User: The target is amidophosphoribosyltransferase from Gammaproteobacteria.

Target sequence: MTGGYYQTPIKQLLSDFKYRQQMSLARELAHFLARRIYKLIDQEIIAMPQAIQPVPLHWRRQAKRGFNQAQLIANELSQYLNIPVIENIKRLRSTQSQAELDAKQRQHNLDNAFQLRKPITYNSIALVDDVYTTGATMHEISETILQQQTIEIQHWAVARTIISD

Starting minibinder: MRIYMYIKEGTIGAVYTPKKMLKLLRKQPSLDEFDRQFTLYVETDGKRREMNAKEVVELIESL

Here is the predicted structure of the unmutated complex.
Amino acid sequence: MTGGYYQTPIKQLLSDFKYRQQMSLARELAHFLARRIYKLIDQEIIAMPQAIQPVPLHWRRQAKRGFNQAQLIANELSQYLNIPVIENIKRLRSTQSQAELDAKQRQHNLDNAFQLRKPITYNSIALVDDVYTTGATMHEISETILQQQTIEIQHWAVARTIISD
Amino acid sequence: MRIYMYIKEGTIGAVYTPKKMLKLLRKQPSLDEFDRQFTLYVETDGKRREMNAKEVVELIESL
């Protein structure tokens, strides 16, 4: 009764430990972000959205990391704000599909990194990410949605990096 | 036409229709104070331009 079932590879133990640390961090980041959201609501700049959608991680990074930090933050925000997490937006999985398109279709699909999987049943949502730089990802997701539906969209991130020219 | 609003000192933004943006800006006690806290981008036909609050109000009212 000894052997593999009761033995966890050291790599898996380190991965599990890292994941638990990321969960604890996600909770603190969600609390920080929630306080900022409430402040803007009090100022009547934004309203509480009906649902939150985490920005989908690229499939290659998801496979490498084993988790999506935006998803972890969104899950904690959902509990804190008492609003549901949705997964209506997915990132297109294969860059090979884009590489197989002819040049004409490739030009039209350079901005098609995301797809609305099914109609959003809420009138207002927030997109959540851990870090953004130019806002290009959230802008692209927003335009993908707004080409098909008229809903209110907010962009929430915990941090940003500054990009100079 | 869509109007994107972002906090200058933060990481929160929202997308507005012209009607909702006009309503928000008309509630502000000072558009100069609004511009110190927020950045506005007007997007038309896939082209995005940064505009201050007064320019946005004038643009929307001209529609």

Reply: Nothing here is measured: the structures and all changes in binding are computed predictions.

User: The first mutant makes the binder swaps Y4S and K8R. What happens?

Reply: Tyr4, on the binder's first strand, lies against target His139 and His155 and hydrogen-bonds to Glu143. Loop residue Lys8 bonds through its backbone to target Arg160. Predicted binding is reduced. Neither replacement keeps a lasting contact, and serine is probably too short to stand in for the ring.

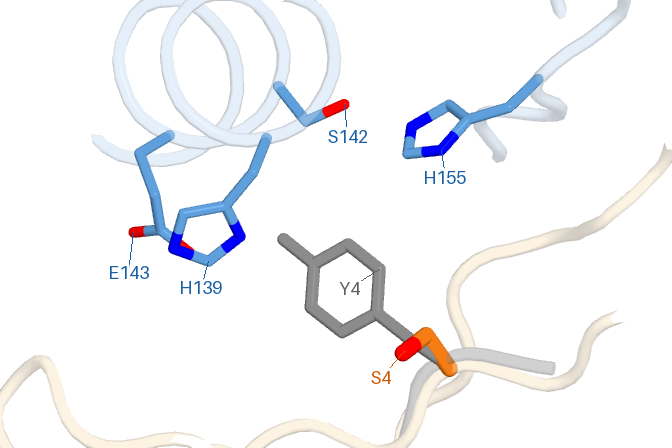
Y4S near target His139, Glu143 and His155, with the old side chain gray, the new one orange and target residues blue. Each close-up shows one of several predicted models, with close polar atoms joined by dashes; the description keeps to bonds found in a majority of the models.

User: What about T11I, K20S and E43Y?

Reply: In the binder's loop, Thr11 lies along target residues Ala157 to Arg160, its hydroxyl bonding to the Ala157 backbone. Lys20, on the first helix, forms a salt bridge with target Glu152, and third-strand Glu43 bonds to target His139. The calculation disfavors this mutant. Ile11 keeps the backbone pairing but lacks the hydroxyl, Ser20 loses the bridge, and Tyr43 merely rests against His139. Any of these polar losses could matter.

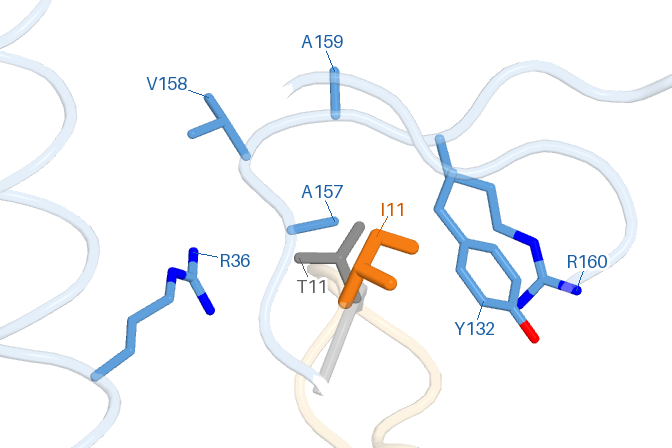
T11I beside target Tyr132 and Ala157 to Arg160.

User: And R2L with K20E?

Reply: First-strand Arg2 bridges to target Glu143 and touches Leu146, bonding to its backbone. Lys20 pairs with target Glu152. The swaps are predicted to be very damaging. Leu2 keeps only the Leu146 contact, and Glu20 disengages. Both target glutamates lose a positive partner, a likely cause.

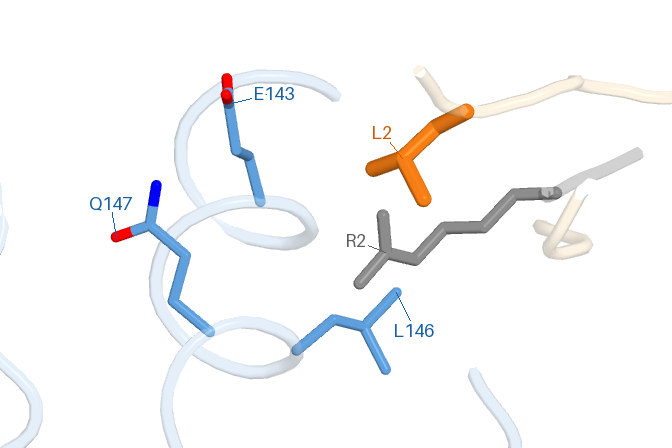
R2L beside target Glu143 and Leu146.

User: How do G10E and K20M fare?

Reply: Loop residue Gly10 only grazes target Arg36 and Arg160, while Lys20 holds its salt bridge. This pair is disfavored by the calculation. Glu10 gains a bridge to target Arg36, but Met20 touches Glu152 without offering a charge. The trade may be poor, or the loop may need glycine's flexibility.

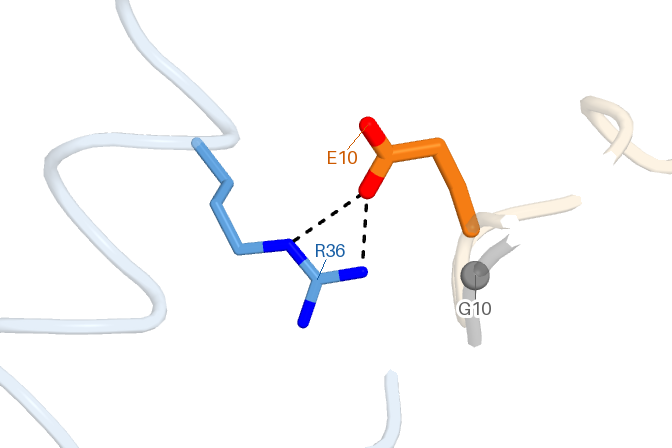
G10E beside target Arg36.

User: What do G10F and T11V do?

Reply: Gly10 makes little contact, and Thr11 lends its hydroxyl to target Ala157. Predicted binding is sharply reduced. Phe10 reaches target Arg36 and Leu40, and Val11 keeps the backbone pairing without the hydroxyl. Farther away, binder Arg2 loosens its hold, so a bulkier loop may seat the binder differently.

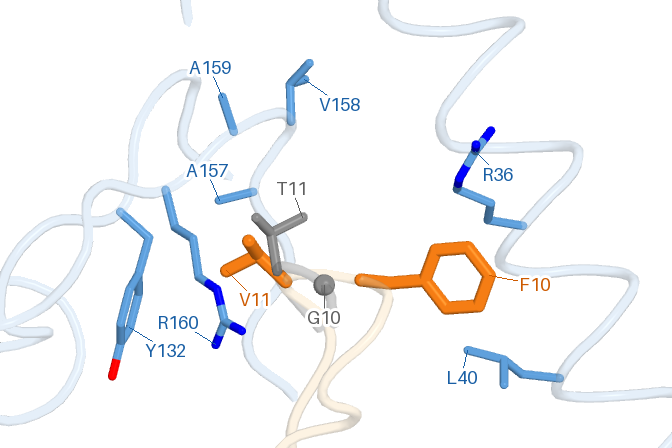
T11V and G10F near target Arg36, Leu40, Tyr132 and Ala157.

User: What about G13D and E43D?

Reply: Gly13, on the binder's second strand, pairs backbone to backbone with target His155, and Glu43 bonds to target His139. The calculation strongly disfavors the mutant. Asp13 bonds to target Tyr132 and His155, but binder Tyr6 loses His155, and the shorter Asp43 hardly reaches His139. The side chain at 13 may be taking space Tyr6 needs.

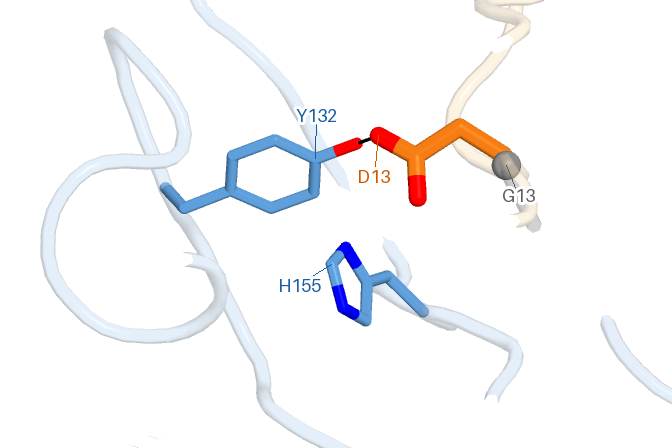
G13D beside target Tyr132 and His155.

User: And R2E with Y4F?

Reply: Arg2 and Tyr4 both make polar contacts with target Glu143. Replacing them is predicted to be highly damaging. Phe4 still lies against target His139 and His155 but cannot hydrogen-bond, and Glu2 puts a negative charge beside Glu143. Repulsion probably compounds the lost bonds.

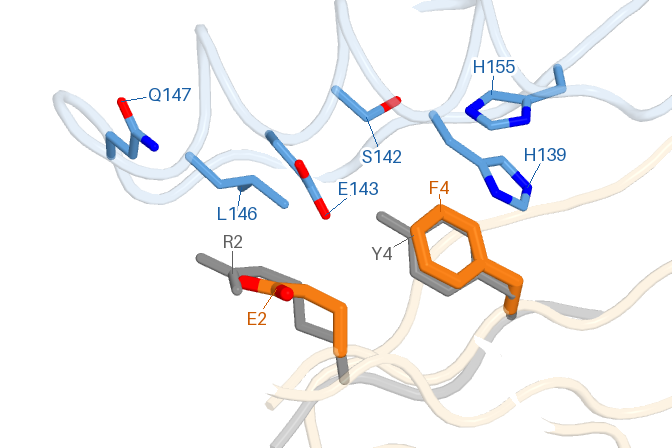
Y4F and R2E near target His139, Glu143, Leu146 and His155.

User: How about R2H, E9D and Q37R?

Reply: Arg2 engages target Glu143 and Leu146, loop residue Glu9 bonds through its backbone to target Arg36, and Gln37, on the binder's second helix, has no lasting contact. Predicted binding is improved, and all three swaps enter the running best. His2 hydrogen-bonds to Glu143 and still touches Leu146, suggesting that a full salt bridge is unnecessary. Asp9 and Arg37 make little contact, but binder Tyr4, Tyr6 and Thr11 gain contacts with target Ser142, His139 and Arg36, respectively. No single swap can be credited.

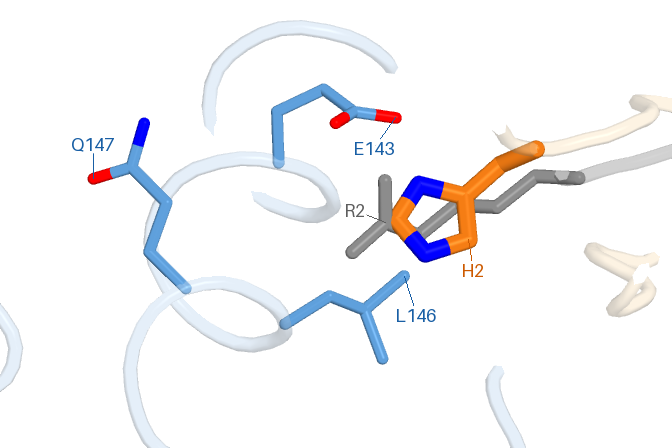
R2H beside target Glu143 and Leu146.

User: From that design, what do H2F, Y4K and Y6F do?

Reply: His2 and Tyr4 bond to target Glu143. Their strand neighbor Tyr6 touches target Tyr132 and bonds to His139 and His155. The mutant is disfavored by the calculation. Phe2 retains only Leu146, Phe6 only Tyr132, and Lys4 bonds to His139 rather than Glu143. This face of the target seems to prefer rings that can also hydrogen-bond.

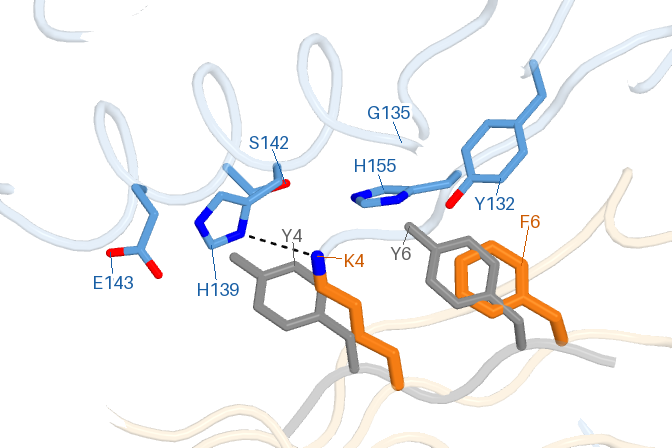
Y6F and Y4K near target Tyr132, His139, Glu143 and His155.

User: What about Y4H, Y16F and E43S?

Reply: Tyr4 spans target His139, Ser142, Glu143 and His155. Second-strand Tyr16 brushes target Ile45, and binder Glu43 sits against the like-charged target Glu143. Predicted binding is essentially unchanged, so the running best stays. His4 touches only His139, Phe16 still brushes Ile45, and Ser43 bonds to His139 and Glu143. Gains at 43 may offset losses at 4.

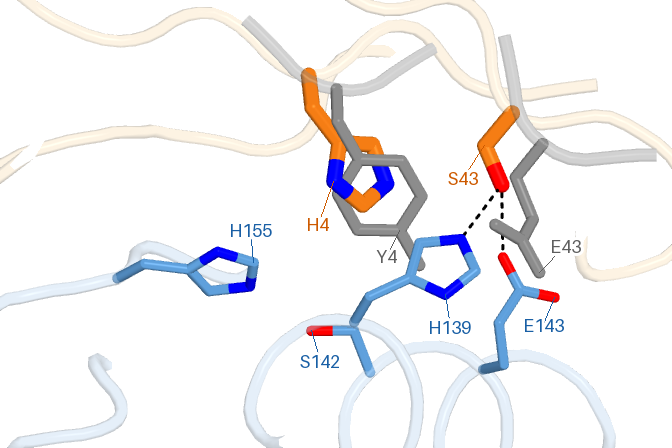
Y4H and E43S near target His139, Ser142, Glu143 and His155.

User: And G10V with I12M?

Reply: Gly10 skims target Tyr132 and Arg160, while second-strand Ile12 nestles among target Ile37, Leu40 and Trp156. These swaps are predicted to be damaging. Met12 keeps those contacts and both new residues reach target Arg36, which loses its bond to binder Thr11. The contacts offer no clear explanation beyond that loss.

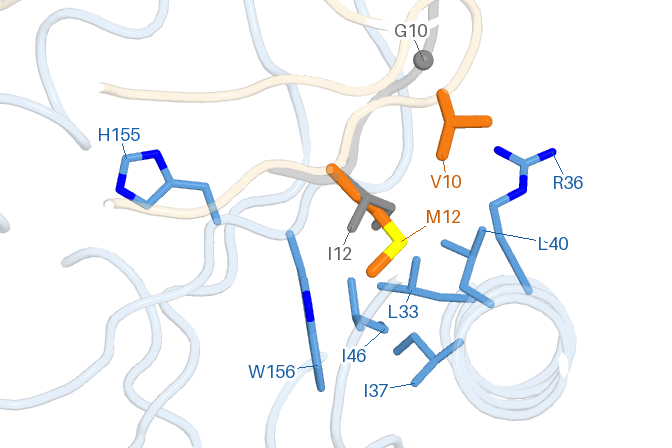
I12M and G10V near target Arg36, Ile37, Leu40 and Trp156.

User: How do I12D, R37L and R48L fare?

Reply: Ile12 occupies that hydrophobic patch, binder Arg37 grazes target Gln43, and fourth-strand Arg48 bonds to target His139 and the Thr134 backbone. Predicted binding is reduced. Asp12 bridges to target Arg36 but leaves Ile37 and Trp156, Leu37 has no steady partner, and Leu48 touches His139 without bonding. A charge probably suits the greasy patch poorly, though the lost Arg48 bonds may also count.

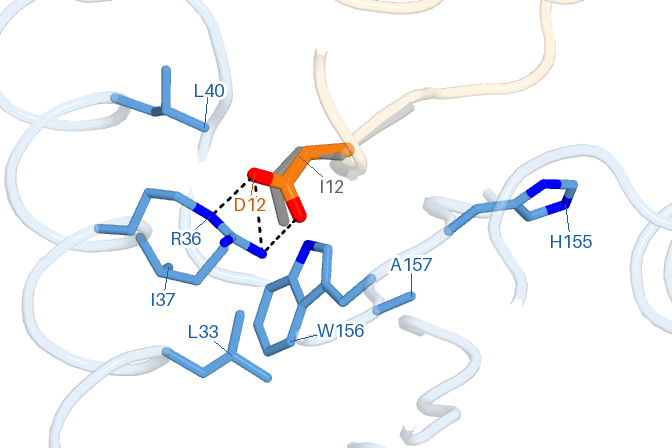
I12D near target Arg36, Ile37, Leu40 and Trp156.

User: What about Y6F, A14R and K20F?

Reply: Tyr6 bonds to target His139 and His155, second-strand Ala14 touches target Gln154, and Lys20 bridges to target Glu152. The calculation heavily disfavors this combination. Arg14 takes over the bridge as Phe20 disengages, and Phe6 again loses both histidines. Moving the charge apparently fails to make up for the losses.

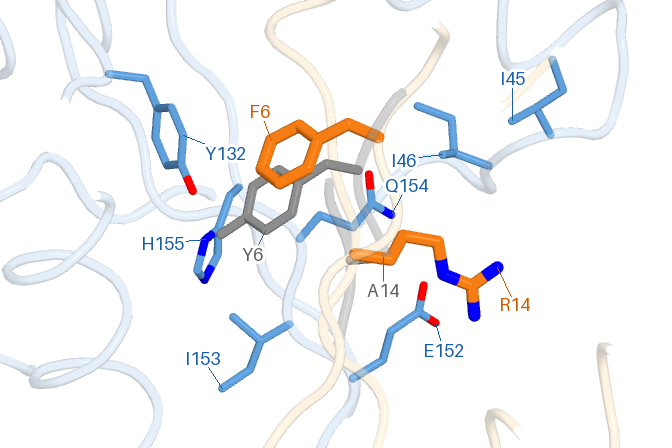
Y6F and A14R near target Tyr132, Glu152, Gln154 and His155.

User: And I7K, G13R and R48H?

Reply: First-strand Ile7 rests against target Leu40, Gly13 pairs with target His155, and Arg48 holds target Thr134 and His139. Predicted binding is greatly reduced. Lys7 still meets Leu40, but His48 loses contact and the binder shifts. Arg13 reaches target Tyr132, Thr133 and His155, while binder Tyr4 and Tyr6 lose contacts, which again suggests crowding.

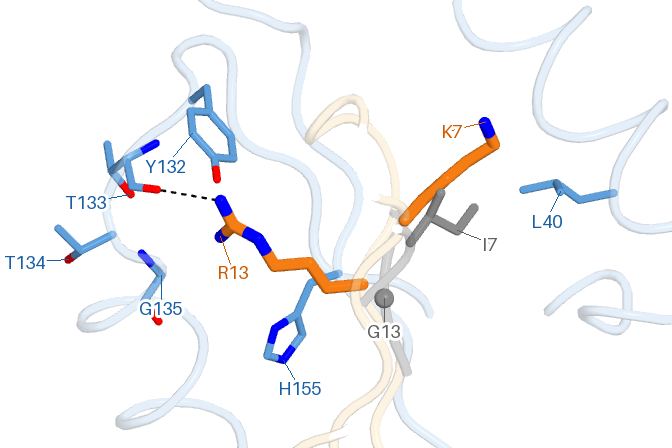
G13R and I7K near target Leu40, Tyr132, Thr133 and His155.

User: What do G13I and K20A do?

Reply: Gly13 meets target His155 through its backbone alone, and Lys20 pairs with target Glu152. The mutant is predicted to be severely damaging. Ala20 loses the bridge. Ile13 lies against target Tyr132 and His155, while binder Tyr4 and Tyr6 lose contacts with His155. Acidic, basic and hydrophobic side chains at 13 all accompany such losses, pointing to a lack of room.

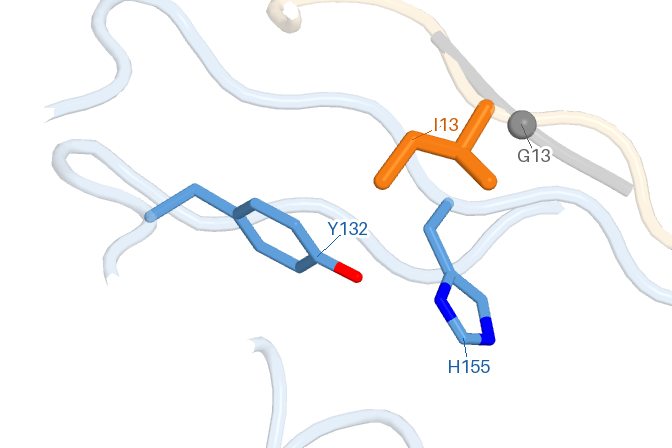
G13I beside target Tyr132 and His155.

User: How about Y16R with E43S?

Reply: Tyr16 only brushes target Ile45, and binder Glu43 presses against target Glu143. The calculation favors this pair, and both swaps join the running best. Arg16 bonds to the Ile45 backbone, Ser43 bonds to target His139 and Glu143, and binder Asp9 gains a bridge to target Arg36. Relief of charge repulsion plausibly helps, although neither swap is tried alone.

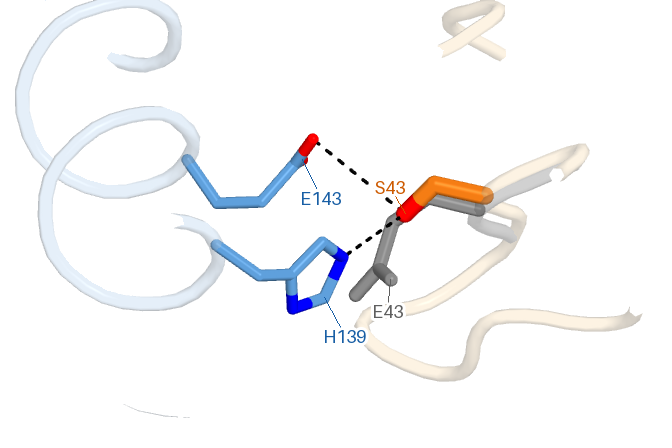
E43S beside target His139 and Glu143.

User: From there, what about Y6H, I7R and K47L?

Reply: Tyr6 touches target Tyr132 and bonds to His155, Ile7 meets target Leu40, and fourth-strand Lys47 grazes target His139. The swaps are predicted to be tolerated, with no clear gain, so none is kept. His6 touches both of Tyr6's partners without the hydrogen bond, Arg7 still meets Leu40, and Leu47 finds target Asn109. Preserved packing may explain the small effect.

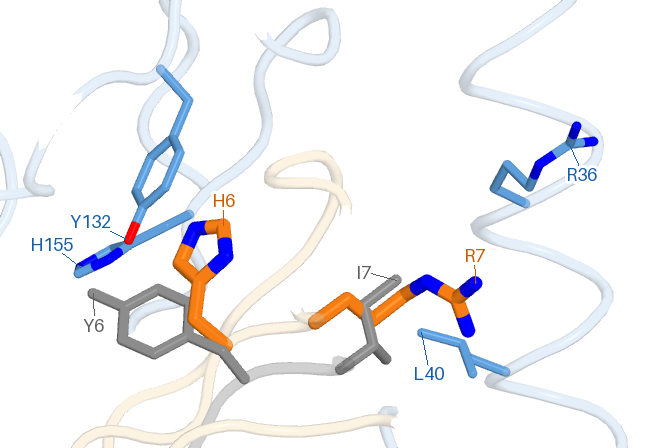
Y6H and I7R near target Leu40, Tyr132 and His155.

User: Which design is best overall?

Reply: The one carrying R2H, E9D, Y16R, Q37R and E43S, whose predicted binding is much improved over the start, with a confidently modelled interface.

Final sequence: MHIYMYIKDGTIGAVRTPKKMLKLLRKQPSLDEFDRRFTLYVSTDGKRREMNAKEVVELIESL

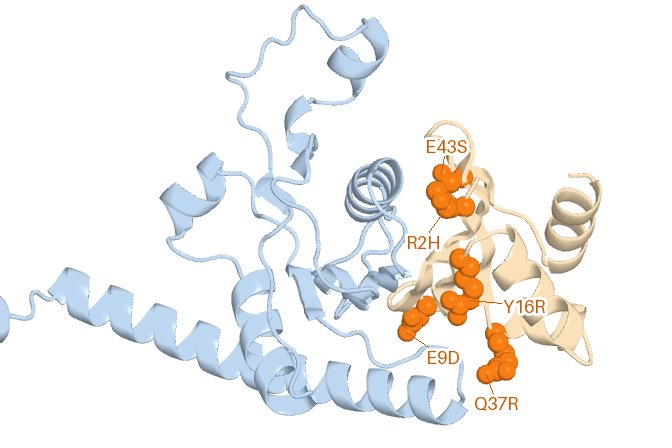
The final complex, with the target pale blue, the binder pale orange and side chains that differ from the start as orange spheres.

User: What does this target want from a binder?

Reply: The predictions favor backbone pairing of binder Thr11, Gly13 and Val15 with target Ala157, His155 and Ile153. Alongside it, Ile12 covers the hydrophobic face of the target helix bearing Leu33, Ile37 and Leu40, and Phe38 meets target Ile45.

Around target His139, Glu143 and His155, they favor hydrogen-bonding side chains: histidine at binder position 2, tyrosine at 4, tyrosine or histidine at 6, and a small, neutral serine at 43. At the edges, binder Lys20 and Asp9 complement target Glu152 and Arg36, while Arg16 and Arg48 reach the backbone of target Ile45 and Thr134.

The calculation disfavors mutants that replace Gly13, Gly10, Thr11, Ile12, Lys20 or Arg48, put an acid at 2, or use purely hydrophobic residues at 2, 4 or 6. Because the swaps come in groups, these preferences are inferences, and the recurring ones, such as keeping Gly13 and Lys20, are the best supported.